Biochemist: The target is an elongation factor SelB fourth winged-helix domain-containing protein from an Acidobacteriota bacterium: MPAAAADRMLKLLQRQKVLVRVDVLLFHDEALKRLKAEVAALKTSAGAGARIDVATFKERFGVTRKFAIPLLEYLDRERVTRRMGESRVVL

The starting binder is a nanobody, numbered sequentially along its chain: DVQLVESGGGLVQAGGSLRVSCAASGRTDSIKSMGWFRQAPGKEREFVAAIMLLFGNTYYADSVKGRFTISRDSAKNTVYLQMNSLKPEDTAVYYCAATVTQSKSRIGRLDFYDYWGQGTQVTVSS

Structure prediction before any mutation:
Amino acid sequence: MPAAAADRMLKLLQRQKVLVRVDVLLFHDEALKRLKAEVAALKTSAGAGARIDVATFKERFGVTRKFAIPLLEYLDRERVTRRMGESRVVL
Amino acid sequence: DVQLVESGGGLVQAGGSLRVSCAASGRTDSIKSMGWFRQAPGKEREFVAAIMLLFGNTYYADSVKGRFTISRDSAKNTVYLQMNSLKPEDTAVYYCAATVTQSKSRIGRLDFYDYWGQGTQVTVSS
Repeated sequence: MPAAAADRMLKLLQRQKVLVRVDVLLFHDEALKRLKAEVAALKTSAGAGARIDVATFKERFGVTRKFAIPLLEYLDRERVTRRMGESRVVL
Repeated sequence: DVQLVESGGGLVQAGGSLRVSCAASGRTDSIKSMGWFRQAPGKEREFVAAIMLLFGNTYYADSVKGRFTISRDSAKNTVYLQMNSLKPEDTAVYYCAATVTQSKSRIGRLDFYDYWGQGTQVTVSS
């Protein structure tokens, strides 16, 4: 696929919310929706004050630190988590 | 509940290829990972491969790396195991498994999986 056509396709998918930009990364919208639900569900099992840190996030979801940090910052922006020092509280 | 049905097993010569499939039905939206295990006669069931469905991460036992590929068709709730360069040592009943728990570190453990298929026989002749 020519570079100009590929760029137009990526912009279309982002406009249609099929792909979502997180920092310099692109994720499928459905995967991010499921991620938010998975993290929010931690309150159901652990109760109020449920926490998640980078190490636990990486081990739970099978991502490297390179992806974990932007995803956790995304969860903060989406009000799924709030940063509390070295970890995050699930809202 | 979740039901898993394997298909595609059979007899193949050493060096050959075979693809087995696992169709999931029921409450499939609860499934977080799916995997393949195998059990040869007189041996314990062992991990072969798994896929975490959220981001599509795949994991393999050392004995099959580079020869086997796990993949999925989310439109059909189906996972596949493509087995290439088959050896007589790959002869086993292959079981599909699924879990409702999100965890990478437990992906290769038998006790991690909540649902199991009945298995499909793969026989590799020399």

Structural biologist: Every structure and effect we discuss is computed by a model, not measured.

Biochemist: How does Q to S at binder position 102 alter the way it recognises the target?

Structural biologist: Predicted recognition improves. In CDR3, Q102 rests against the target's R60 and F61. Serine keeps the R60 contact and hydrogen bonds to E38 on a target helix. The binder's N57 also gains a bond to the F61 backbone, although its K32 loses a salt bridge to E38. The new hydrogen bonds may outweigh that loss. This mutant becomes the parent sequence.

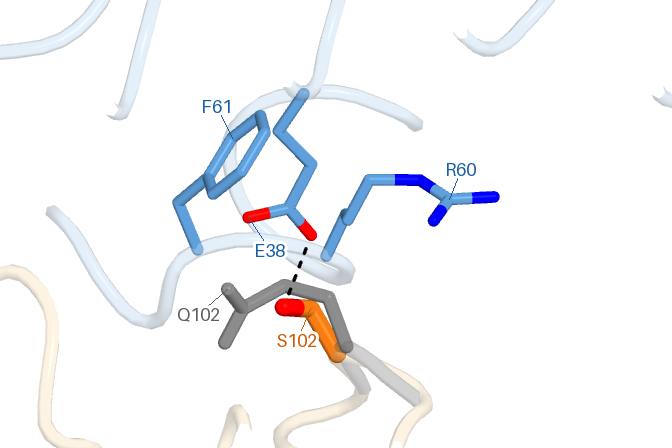
Q to S at position 102 beside target E38, R60 and F61, with the old side chain gray, the new one orange and target residues blue. These views use one predicted model apiece and draw its polar contacts as dashes; some don't hold up in repeat predictions, and the text doesn't count them.

Biochemist: Is the mutant with S to I at position 105 a weaker or stronger partner?

Structural biologist: Weaker, the model suggests. S105 in CDR3 bonds to the target's E59 through both backbone and side chain. Isoleucine keeps the backbone bond and touches E59, but has no hydroxyl, and a greasy contact is probably a poor substitute beside a carboxylate. Serine stays.

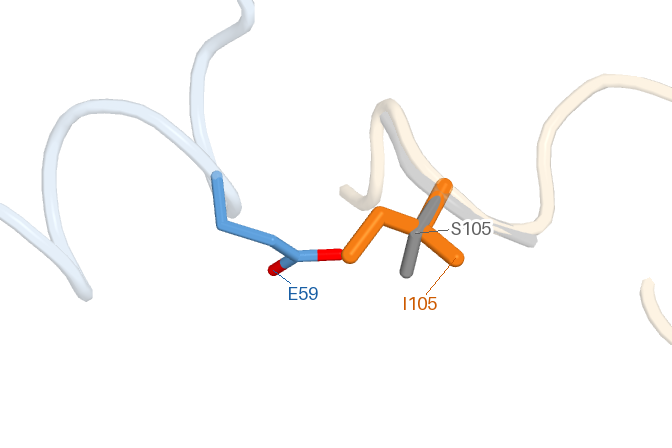
S to I at position 105, with target E59.

Biochemist: K to A at position 104: keep or toss, binding-wise?

Structural biologist: Either, since predicted binding is about the same. Alanine gives up the lysine's contact with the target's G62 but preserves the backbone-to-backbone hydrogen bond with E59. This CDR3 position seems to work mainly through its main chain. The parent sequence keeps lysine.

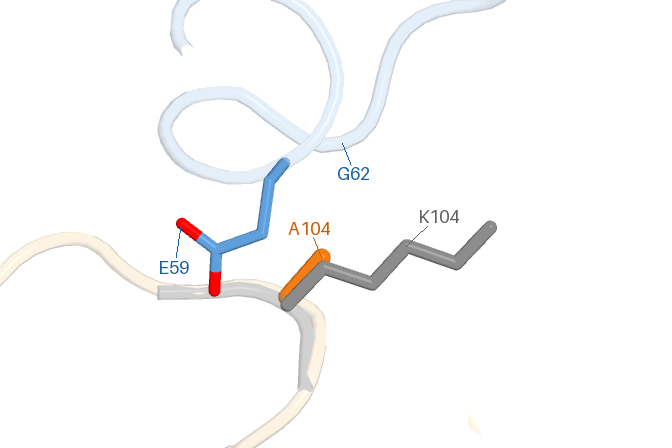
K to A at position 104, with target E59 and G62.

Biochemist: Can you tell me whether N to V at position 57 improves or worsens binding?

Structural biologist: Neither; it looks neutral in the prediction. N57 in CDR2 hydrogen bonds to the target backbone at F61 and G62. Valine instead sits against G62, while the binder's K104 gains contact with E59. Packing may make up for the lost bonds, but the swap isn't carried forward.

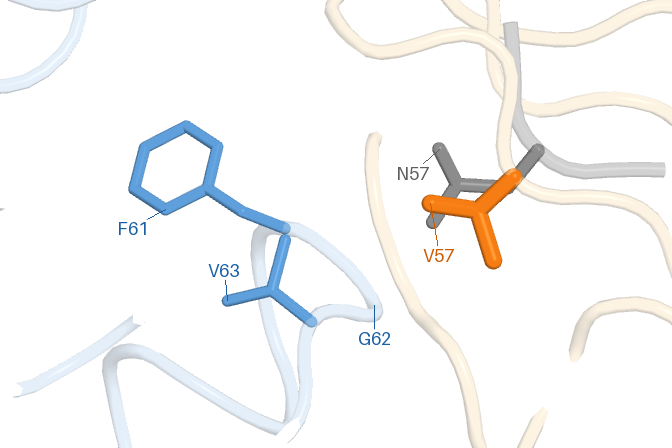
N to V at position 57, with target F61, G62 and V63.

Biochemist: What happens to recognition with S to L at position 103 plus S to A at 105?

Structural biologist: It is predicted to worsen sharply. S103 in CDR3 bonds to the target's E59 and pairs backbones with R60, whereas leucine only grazes E59. Alanine at 105 keeps just its backbone bond. The binder's S102 also loses its bond to E38, and new contacts elsewhere apparently don't compensate. I can't divide the blame between the swaps, and both are dropped.

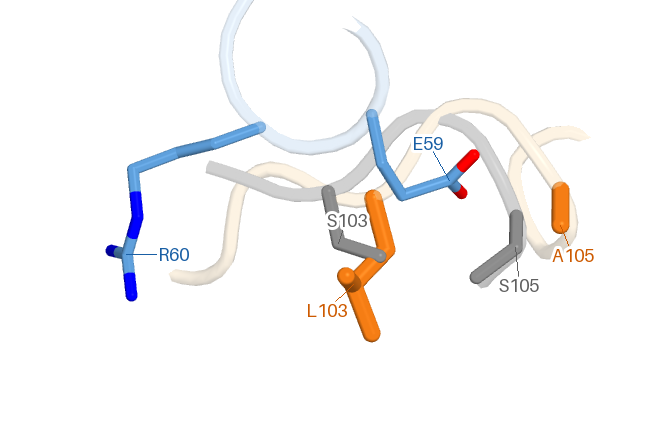
S to L at position 103 and S to A at 105, with target E59 and R60.

Biochemist: Does S to T at position 102, with S to I at 105, make a weaker or stronger partner?

Structural biologist: Much weaker, by prediction. The parent's serines bond to the target's E38 and E59, but the model can't place this mutant reliably, so I have no new contacts to compare. Isoleucine at 105 costs less on its own, which suggests threonine adds to the damage. Neither is kept.

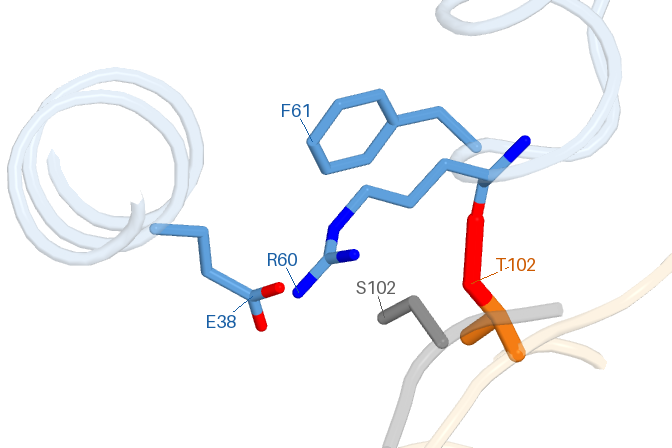
S to T at position 102, with target E38, R60 and F61.

Biochemist: Keep or toss K to H at position 32?

Structural biologist: Toss; modelled binding worsens. K32 in CDR1 lies against the target's E38. Histidine keeps that contact and adds a hydrogen bond, so the contacts don't explain the decline. Possibly lysine's positive charge suits the glutamate better than a mostly neutral ring does.

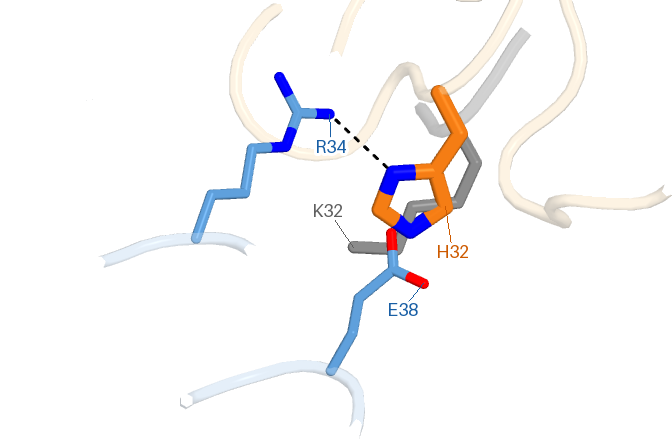
K to H at position 32, with target R34 and E38.

Biochemist: Does M to D at position 52 help or hurt binding?

Structural biologist: It hurts badly in the prediction. M52 in CDR2 lies against the ring of the target's F61, and with aspartate no dependable binding arrangement emerges. A short, charged side chain is probably ill suited to covering an aromatic surface. Methionine stays.

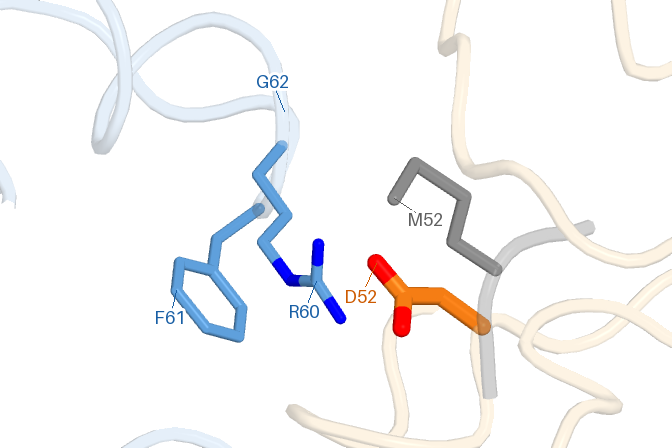
M to D at position 52, with target R60, F61 and G62.

Biochemist: How do T to S at position 99 and S to T at 102 together alter recognition?

Structural biologist: Computed recognition worsens. Position 99 in CDR3 makes no lasting target contact with either residue. At 102, threonine bonds to the target's R60 backbone in place of serine's bond to E38. Its extra methyl may redirect the hydroxyl, though an indirect effect from 99 remains possible. The parent sequence stands.

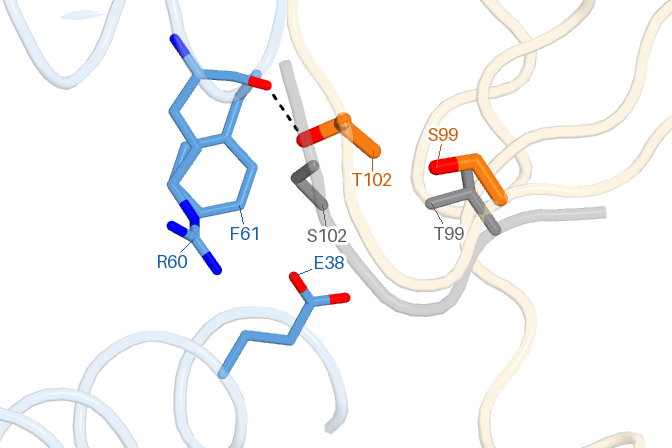
T to S at position 99 and S to T at 102, with target E38, R60 and F61.

Biochemist: Is the mutant with S to I at position 103 and R to F at 106 weaker or stronger?

Structural biologist: Far weaker, the model indicates. Isoleucine loses serine's bonds to the target's E59 and R60, and hardly reaches E59. Position 106, also in CDR3, has no stable contact before or after. The binder's K32 regains its salt bridge, but S102 and N57 each lose a hydrogen bond. I suspect bulk at 103, though this pair doesn't isolate it. Both swaps are discarded.

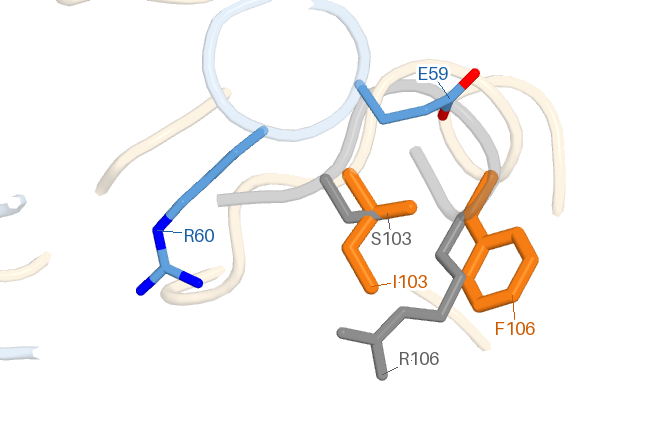
S to I at position 103 and R to F at 106, with target E59 and R60.

Biochemist: F to L at position 55: keep or toss?

Structural biologist: Toss; expected binding falls steeply. F55 in CDR2 nestles into a hydrophobic patch formed by the target's F27, A31, V63 and L71. Leucine only skims the patch and misses F27, and the binder's neighbouring L54 loses contact with A31. Being hydrophobic seems insufficient here without the reach of the phenyl ring.

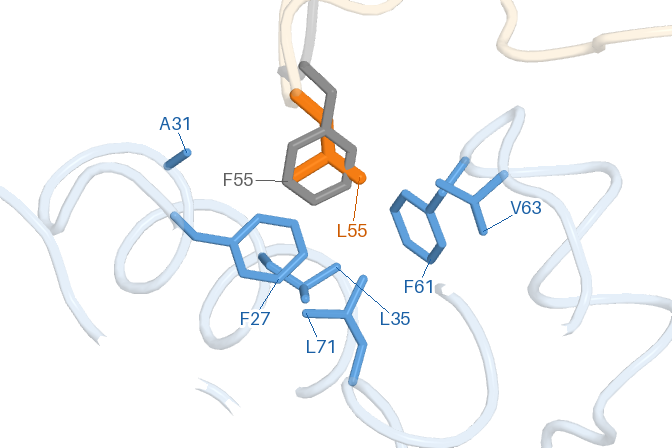
F to L at position 55, with target F27, A31, L35, F61, V63 and L71.

Biochemist: Can you tell me whether S to D at position 103 improves or worsens binding?

Structural biologist: It worsens predicted binding greatly. Aspartate loses serine's bonds to the target's E59 and R60, and the binder's S105 loses both its bonds to E59. Binder residues 102 and 104 now bond to R60, as though the loop has shifted. Repulsion from E59 is plausible, but the leucine and isoleucine mutants suggest that size matters too. We leave this swap behind.

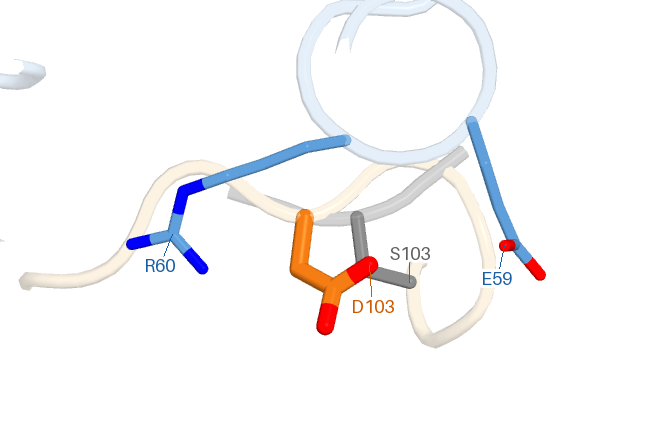
S to D at position 103, with target E59 and R60.

Biochemist: How does S to I at position 102 affect recognition?

Structural biologist: Predicted recognition drops a long way, and the model finds no convincing placement. Isoleucine cannot reproduce serine's hydrogen bond to the target's E38. Like threonine, it also branches close to the backbone, which may sit badly in this loop. It isn't kept.

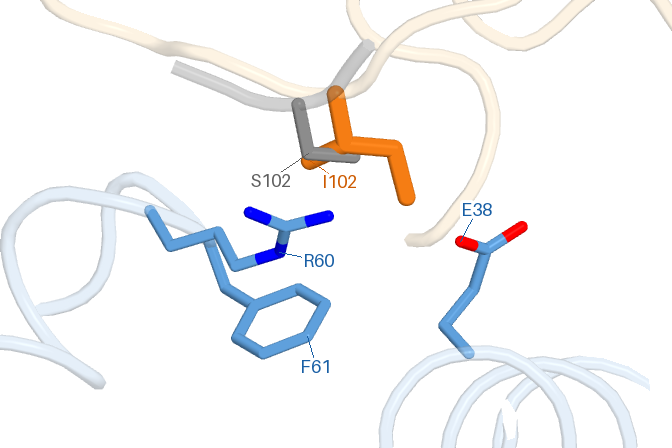
S to I at position 102, with target E38, R60 and F61.

Biochemist: Is the mutant with F to H at position 55 a weaker or stronger partner?

Structural biologist: Much weaker, as modelled, with no trustworthy complex to inspect. Histidine offers a ring, but a smaller, polar one, likely a poor match for the target's F27, A31, V63 and L71. Taken with leucine, this suggests the patch needs both size and hydrophobicity. Phenylalanine stays.

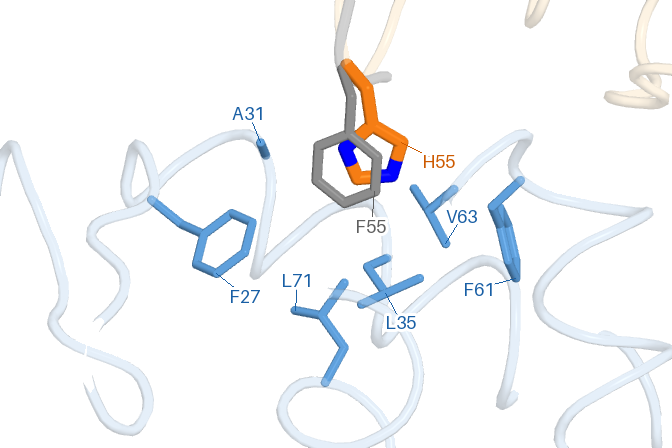
F to H at position 55, laid onto the earlier design's pose, with target F27, A31, L35, F61, V63 and L71.

Biochemist: Y to W at position 59 with S to G at 103: keep or toss?

Structural biologist: Keep; predicted binding improves. The binder's Y59 in CDR2 only brushes the target's G62, whereas the larger tryptophan settles against it. Glycine at 103 gives up the side-chain bond to the target's E59 but retains backbone pairing with R60, and the binder's K104 engages E59 more fully. So serine's hydroxyl appears dispensable, and smallness may be what 103 needs. Neither swap can be credited alone, and both enter the parent sequence.

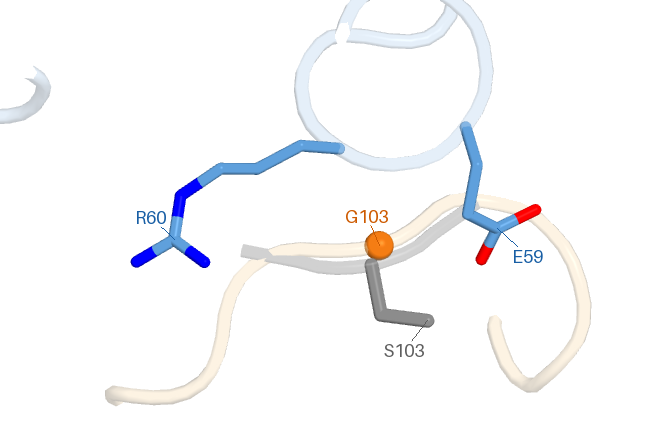
S to G at position 103, with target E59 and R60.

Biochemist: Does S to R at position 102 improve or worsen binding?

Structural biologist: It improves it, according to the model. Arginine replaces serine's hydrogen bond to the target's E38 with a salt bridge, and its long side chain lies along R60 and F61. The binder's G103 loses its backbone bond to R60, but charge pairing plus packing seems worth more. This swap is carried forward.

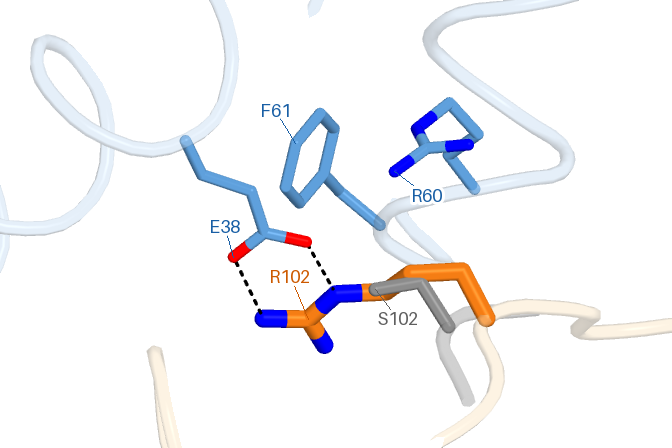
S to R at position 102, with target E38, R60 and F61.

Biochemist: Which design is best overall?

Structural biologist: That last mutant, with W59, R102 and G103. It has a confidently modelled interface and is predicted to bind far better than the starting nanobody. Its sequence is: DVQLVESGGGLVQAGGSLRVSCAASGRTDSIKSMGWFRQAPGKEREFVAAIMLLFGNTWYADSVKGRFTISRDSAKNTVYLQMNSLKPEDTAVYYCAATVTRGKSRIGRLDFYDYWGQGTQVTVSS

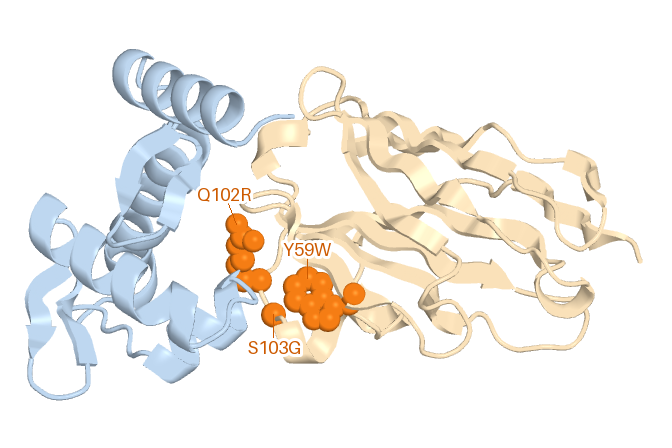
The whole final complex, with the target pale blue, the binder pale orange and side chains that differ from the start as orange spheres.

Biochemist: What does this target want from a binder?

Structural biologist: The predictions favor a hydrophobic CDR2, with M52 on the target's F61, L54 against A31, R34, L35 and F61, and F55 reaching F27, A31 and L71. The binder's W59 covers G62 nearby. They also favor positive side chains at binder positions 32 and 102, both forming salt bridges to the target's E38. In CDR3, they favor a tiny residue at 103, with the backbone of 104 and the serine at 105 bonding to the target's E59. Binder positions 57 and 104 appear more forgiving, tolerating valine and alanine respectively.

On the same evidence, avoid an acid at binder position 52, a smaller or polar replacement for F55, histidine at 32, branching near the backbone at 102, bulk or negative charge at 103, and losing the hydroxyl at 105.